The target is a DUF465 domain-containing protein from Rhodobacterales.

Target sequence: MSHVPHELADEFPHAGPALHELRQTNTHAARLMDEYHEINRTLHRVETNVEPMCDVEALRLRKMRMTLKDEIARLLRDHAPA

Starting antibody Fv, with heavy (HC) and light (LC) chains each numbered sequentially: VH: QVQLVQSGAEVKKPGSSVKVSCKASGGTLSGYAISWVRQAPGQGLEWMGGIIPEFDKINYAQKFQGRVTITADESTSTAYMELSSLRSEDTAVYYCARYGYLERLKLSDVWGKGTTVTVSS VL: QSVLTQPPSVSAAPGQKVTISCSGSSSNMEGKYVSWYQQLPGTAPKLLIYDNNNRASGIPDRFSGSKSGTSATLGITGLQTGDEADYYCGTGEPLLTLTGVFGGGTKLTVL

Here is the predicted structure of the unmutated complex.
């Protein structure tokens, strides 16, 4: 069974319960998480040679993934009490 | 306040092309998506395609695939939509709209006022 | 033929509540996020609701949205004559597209 790198659980260690709660209570966050997962699945297929993609397009997708991760991190911080 | 300023009305002959511009005055394209939506007289809204300029991510509606080209220039904060092989059915008001997918609290959209394209022989 | 089905028209008196439905196939609705737009006569559309139930900036809480399965609903309470408009539902593709498919529209008449 292959590990899919860069899943949200990997990027936010120990934040599983908070991510789950955020997804359940904020549909905008849920949509961003869905988009993150779709991009990550696409990049995994590219990186394991299942789907062809040119280097420029792959780089753009990696930038999108990073931008989504950063926004999810912000929403996660805003969700948690100070 | 950002405004989307669209280019002026166009009268075109069948078989020609039209290129409509959409400038984000007082704002940026970074962190936003731009959609193109048209509306024929007395009809509903029809999505044509969109672009996320920061990522150069472009999606076209299947109906327009092959006839529409959407681009953006981040340096001028301007998006473009070009529709080729025009027919009388392409007579419509063409809107651009900007959506923030990363805005913190509540999403807001901004729409241009529309560009009327009339296709007649 | 619209991919998303809306009633062509609805009407209600000022102060009343109205709902506008939006339905589609599993492929057009399941796993998708619904938006709602208001188009006042002679103007560009305006986003009311995004991501099923989130109000856009500046939209009063008498506008609400919900989604269940392959159906979505826009609710408007406390109807005002200024609410008379065309209303469109839409769904987006997963990759950062807010709306990629519109419903056919519903004309709301406030009598």
């Amino acid at each position: 069974m292959s590990h899919v790198p860069h899943e949200l659980a990997d990027e936010f260690p120990h934040a599983g319960p908070a991510l789950h709660e955020l997804r359940q209570t904020n549909t905008h966050a849920a949509r961003l998480m869905d988009e993150y997962h779709e991009i990550n699945r696409t990049l995994h297929r590219v990186e394991t040679n299942v789907e062809p993609m040119c280097d420029v397009e792959a780089l753009r997708l990696r930038k999108m993934r990073m931008t989504l991760k950063d926004e999810i991190a912000r929403l996660l911080r805003d969700h948690a009490p100070a | 306040q950002v405004q989307l300023v669209q280019s002026g009305a166009e009268v075109k002959k069948p078989g020609s092309s039209v290129k409509v511009s959409c400038k984000a005055s007082g704002g940026t394209l970074s962190g936003y998506a731009i959609s193109w939506v048209r509306q024929a007289p007395g009809q509903g809204l029809e999505w044509m395609g969109g672009i996320i300029p920061e990522f150069d991510k472009i999606n076209y509606a299947q109906k327009f695939q092959g006839r529409v080209t959407i681009t953006a220039d981040e340096s001028t904060s301007t998006a473009y939509m070009e529709l080729s092989s025009l027919r009388s059915e392409d007579t419509a008001v063409y809107y651009c709209a900007r959506y923030g997918y990363l805005e913190r609290l509540k999403l807001s959209d901004v729409w241009g006022k529309g560009t009327t394209v009339t296709v007649s022989s | 033929q619209s991919v998303l089905t809306q009633p062509p028209s609805v009407s209600a008196a000022p102060g009343q509540k109205v709902t506008i439905s939006c339905s589609g196939s599993s492929s057009n609705m399941e796993g998708k996020y619904v938006s709602w737009y208001q188009q006042l006569p002679g103007t560009a559309p305006k986003l009311l609701i995004y991501d099923n139930n989130n109000r856009a900036s500046g939209i009063p809480d008498r506008f609400s949205g919900s989604k269940s399965g392959t159906s979505a609903t826009l609710g408007i309470t406390g109807l005002q004559t200024g609410d008379e408009a065309d209303y469109y539902c839409g769904t987006g593709e997963p990759l950062l597209t807010l709306t990629g498919v519109f419903g056919g529209g519903t004309k709301l008449t406030v009598l």

All structures and binding outcomes here are computed predictions, not measurements.

What happens with HC K57R, in CDR-H2?

Prediction: The calculation has no real preference, so the starting design remains the reference. Arginine keeps lysine's positive charge and long stem, and rests against target Met64 just as lysine does.

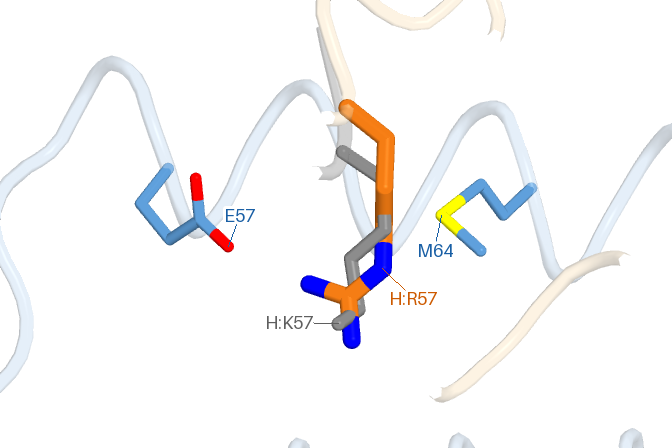
HC K57R near target Glu57 and Met64, with the old side chain gray, the new one orange and target residues blue. These views use one predicted model apiece and draw its polar contacts as dashes; a bond that most other predictions lack is treated as absent in the text.

How do LC E93P and LC P94S fare together in CDR-L3?

Prediction: The pair is favored by the calculation and becomes the reference. LC Glu93 grazes target Glu35, whereas Pro93 makes no lasting contact. At LC 94, proline brushes Glu35, and serine brushes Glu35 and Glu38. Elsewhere, HC Lys57 gains a salt bridge to target Glu57. Removing a negative charge beside an acidic patch may help, as may reshaping the loop, but neither change can be credited alone.

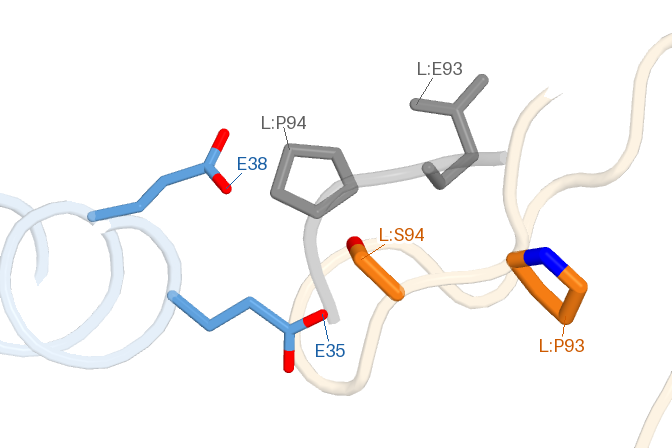
LC E93P and P94S with target Glu35 and Glu38.

What does HC L107I do in CDR-H3?

Prediction: The calculation favors this candidate, making it the new reference. Leucine has no stable contact with the target, while isoleucine reaches target His28. LC Leu96 also meets target Thr42, though LC Asn53 loses its hydrogen bond to target Thr27. Branching closer to the backbone may help set the loop's shape.

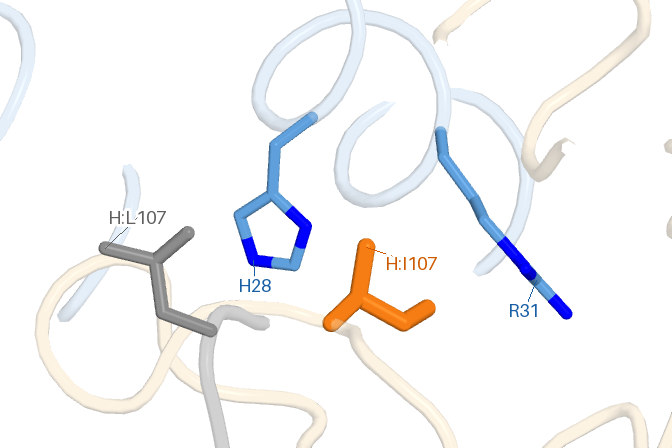
HC L107I with target His28 and Arg31.

What follows from HC Y101G, in the same loop?

Prediction: It is strongly disfavored, and the reference stays. Tyrosine only skims target His28, Leu32 and Leu68, and glycine loses even that. Next door, HC Leu102 shifts from target Glu71 to Thr67, and HC Glu103 lets go of His28. The ring probably braces the loop, which flexible glycine cannot do.

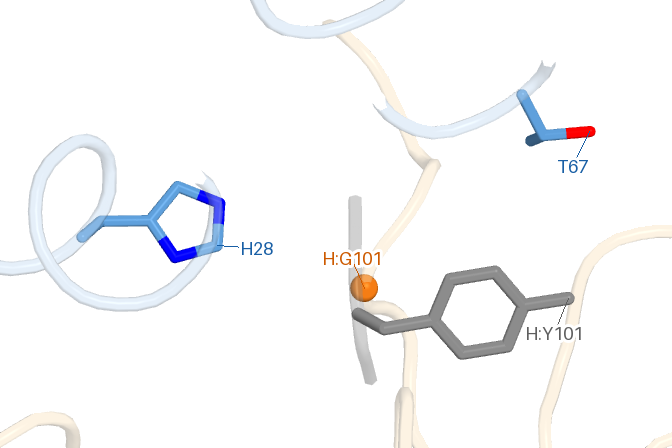
HC Y101G with target His28 and Thr67.

How is LC Y33R received in CDR-L1?

Prediction: The calculation disfavors it heavily, so it is dropped. Tyrosine lies against target Arg31 and Asp34 and hydrogen-bonds to Asp34. Arginine still touches Arg31, forms a salt bridge with Asp34 and bonds to the backbone of target Ala30, but HC Glu103 loses contacts with target His28 and Glu71. A neutral ring may suit the space beside Arg31 better than another positive charge.

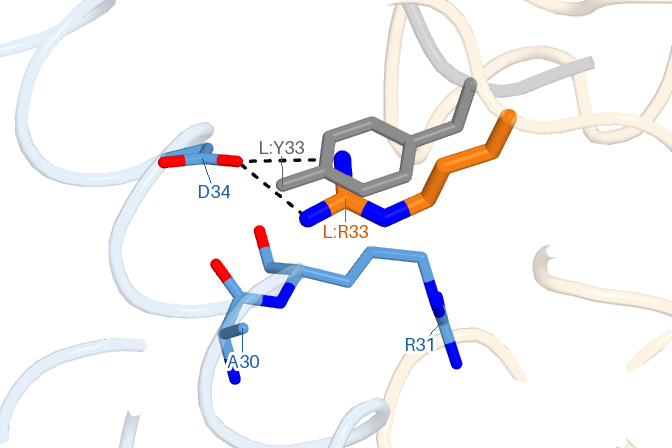
LC Y33R with target Ala30, Arg31 and Asp34.

What about HC I107V, back in CDR-H3?

Prediction: The calculation rates the two about equally, and isoleucine is kept. The shorter valine gives up the contact with target His28, so that contact seems dispensable. Both residues branch at the beta carbon, unlike leucine, which fits an effect on loop shape.

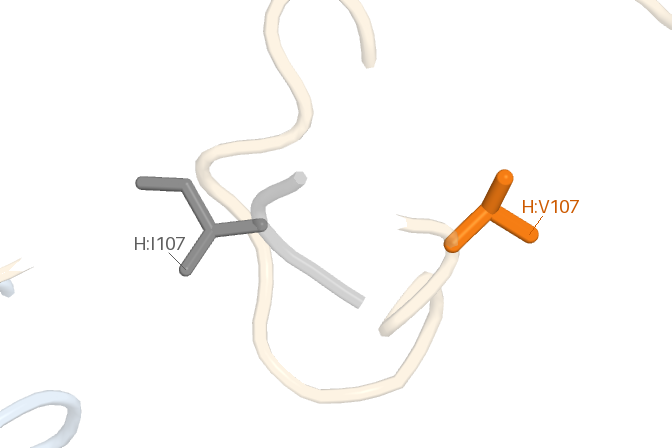
HC I107V, with no target residue close enough to draw.

Does LC L95I matter in CDR-L3?

Prediction: This candidate is disfavored and set aside. Leucine nestles against target Glu35 and Leu68, with a backbone hydrogen bond to Glu35. Isoleucine keeps the packing and adds target Met64, but loses that bond, while LC Leu96 leaves target Thr42 and Leu61. Here, beta branching seems to displace the loop.

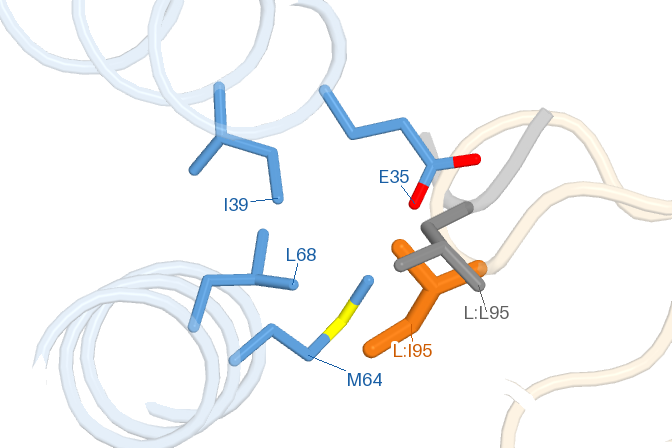
LC L95I with target Glu35, Ile39, Met64 and Leu68.

What comes of pairing HC R104I in CDR-H3 with LC S94K in CDR-L3?

Prediction: The pair is sharply disfavored and is not kept. In the reference, HC Arg104 forms a salt bridge with target Glu71, despite nearby target Arg74, and LC Ser94 lightly touches target Glu35 and Glu38. Isoleucine cannot make that bridge, and lysine adds bulk. The candidate has no reliable modelled placement, so the cause remains uncertain.

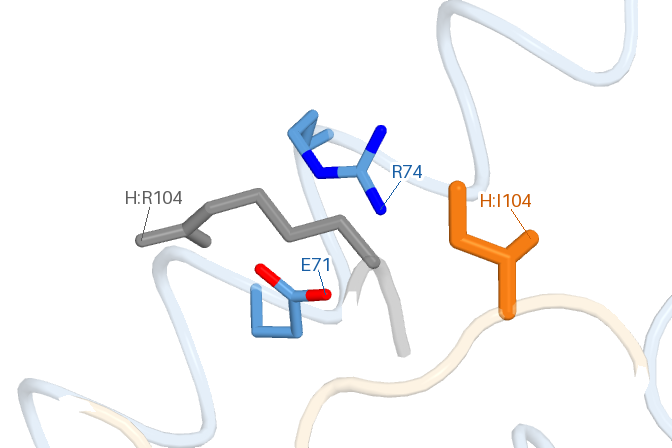
HC R104I with target Glu71 and Arg74.

What if LC S94P restores the original proline?

Prediction: The calculation strongly disfavors the reversal, so serine stays. Its faint contacts with target Glu35 and Glu38 vanish, and HC Glu103 loses its salt bridge to target Arg74. Serine therefore matters alongside LC Pro93, perhaps because consecutive prolines constrain the loop too much.

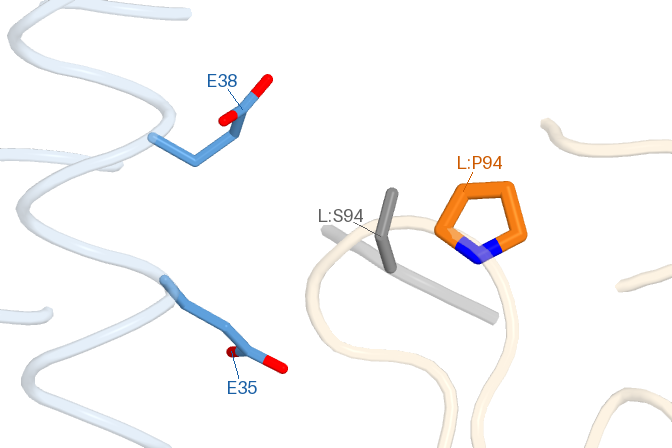
LC S94P with target Glu35 and Glu38.

How do HC R104T and LC L95K perform together?

Prediction: They are disfavored by a wide margin, leaving the reference in place. Threonine removes the charge that pairs with target Glu71, while lysine puts a charge where leucine meets target Glu35 and the nonpolar Leu68. Either could be costly, but the docking is too uncertain to reveal new contacts or divide the blame.

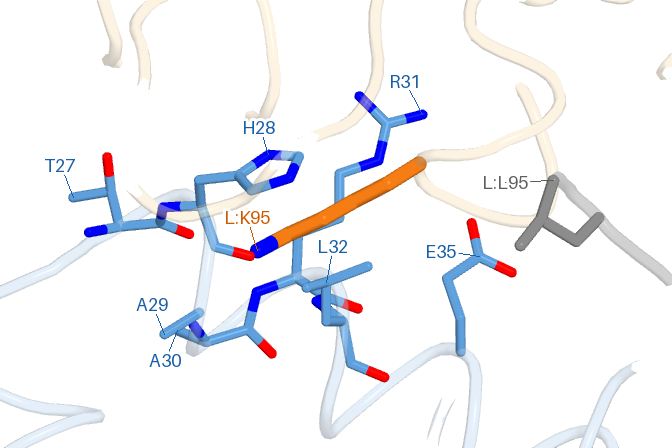
LC L95K, overlaid on the reference pose, with target Thr27, His28, Ala29, Ala30, Arg31, Leu32 and Glu35.

What is the effect of HC A33V, in CDR-H1?

Prediction: Valine is favored by the calculation and enters the reference. Neither alanine nor valine touches the target consistently, so the contacts do not explain the gain. The larger side chain might support neighboring loops from within the antibody.

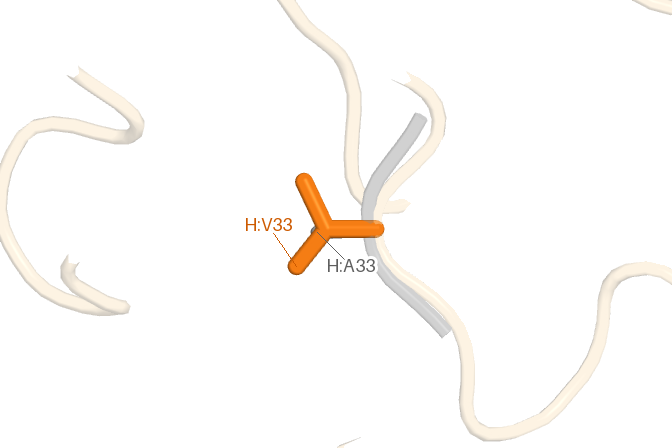
HC A33V, with no target residue close enough to draw.

What happens when HC Y99R in CDR-H3 joins LC L96F in CDR-L3?

Prediction: This combination is heavily disfavored and goes no further. HC Tyr99 lies against target Arg31 and hydrogen-bonds to it, while arginine, which would bring like charges together, makes no lasting contact. LC Leu96 touches target Glu38, Thr42 and Leu61, and the bulkier phenylalanine trades Leu61 for Ile39. LC Pro93 also loses its backbone bond to Arg31. The effects of the two changes cannot be separated.

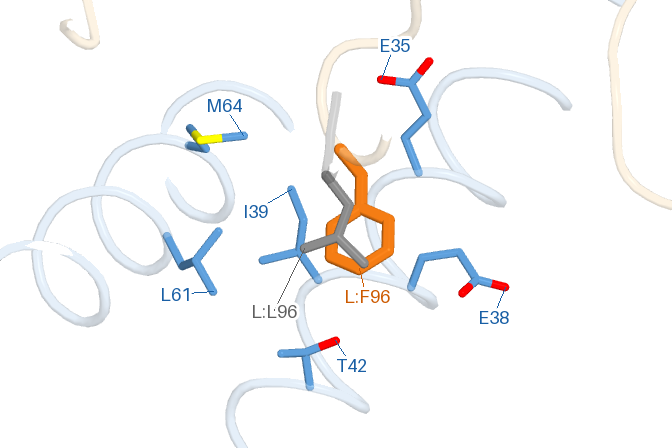
LC L96F with target Glu35, Glu38, Ile39, Thr42, Leu61 and Met64.

Where does LC S94T lead?

Prediction: The calculation disfavors it strongly, and serine remains. Threonine presses on target Glu35, which serine only grazes, but LC Leu95 loses its packing there and LC Leu96 leaves target Thr42. The extra methyl group seems to push these neighbors out of position.

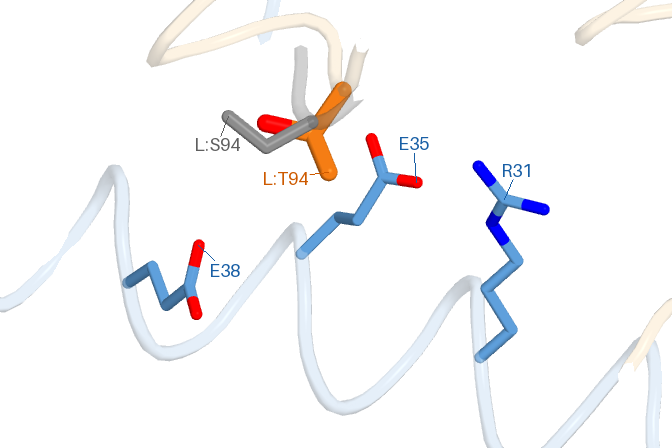
LC S94T with target Arg31, Glu35 and Glu38.

How does HC F55Y compare in CDR-H2?

Prediction: It is neither favored nor disfavored, so phenylalanine stays. Both residues lie against target Lys63 and Met64 and make a backbone hydrogen bond to target Arg60. Tyrosine replaces packing against target Thr67 with a hydrogen bond, apparently an even exchange.

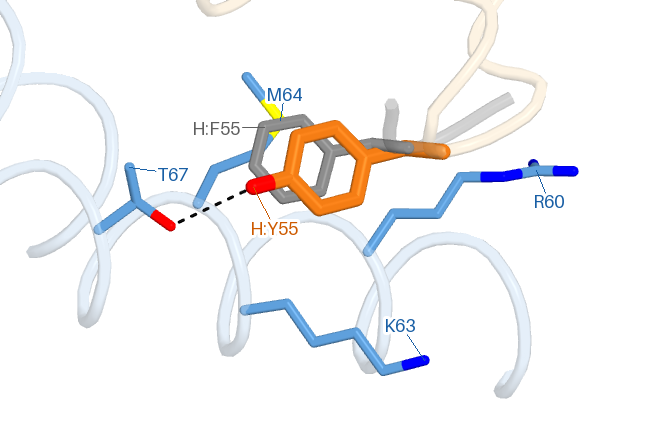
HC F55Y with target Arg60, Lys63, Met64 and Thr67.

What does HC R104G do on its own?

Prediction: Glycine is disfavored, and the reference holds. It removes the like charge near target Arg74, but swaps the salt bridge to target Glu71 for a backbone hydrogen bond. HC Glu103 also loses its bridge to Arg74. Arginine's attraction to Glu71, or its support of the loop, appears to outweigh the repulsion.

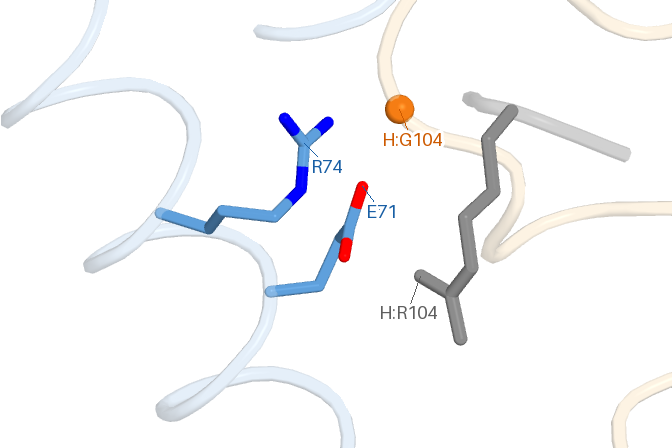
HC R104G with target Glu71 and Arg74.

The best design overall carries LC E93P, LC P94S, HC L107I and HC A33V. The calculation favors it strongly over the start and models its interface with confidence.

Final sequence: VH: QVQLVQSGAEVKKPGSSVKVSCKASGGTLSGYVISWVRQAPGQGLEWMGGIIPEFDKINYAQKFQGRVTITADESTSTAYMELSSLRSEDTAVYYCARYGYLERLKISDVWGKGTTVTVSS VL: QSVLTQPPSVSAAPGQKVTISCSGSSSNMEGKYVSWYQQLPGTAPKLLIYDNNNRASGIPDRFSGSKSGTSATLGITGLQTGDEADYYCGTGPSLLTLTGVFGGGTKLTVL

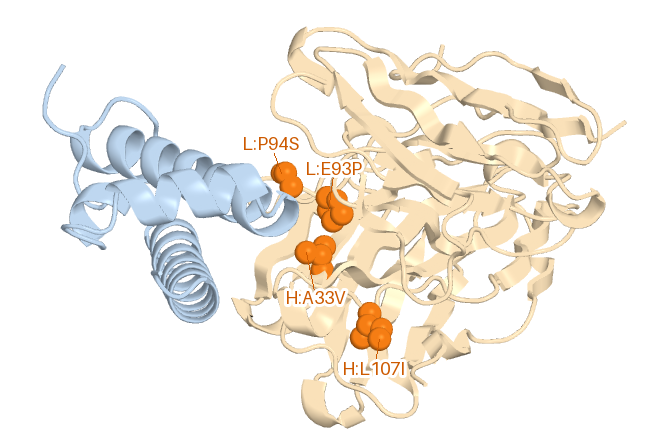
The final complex, with the target pale blue, the binder pale orange and side chains that differ from the start as orange spheres.

The predictions favor a binder that combines nonpolar packing with matched charges along this target's helices. Target Met64 and its neighbors take an aromatic ring at HC 55, flanked by HC Asp56 pairing with target Arg60 and HC Lys57 with target Glu57. Target Arg31 lies against tyrosines at HC 99 and LC 33 and pairs with LC Asp51. Target Glu71 and Arg74 are matched by HC Arg104 and Glu103, respectively. Leucines at LC 95 and 96 cover the stretch from target Glu35 to Thr42, along with Leu61 and Leu68.

Positions with little direct contact also count. The calculation prefers a small serine at LC 94 following Pro93, tyrosine at HC 101, valine at HC 33 and a beta-branched residue at HC 107. It argues against glycine at HC 101 or 104, arginine at LC 33, proline or threonine at LC 94, and isoleucine at LC 95. A new contact is not favored in itself, especially when neighboring residues lose theirs.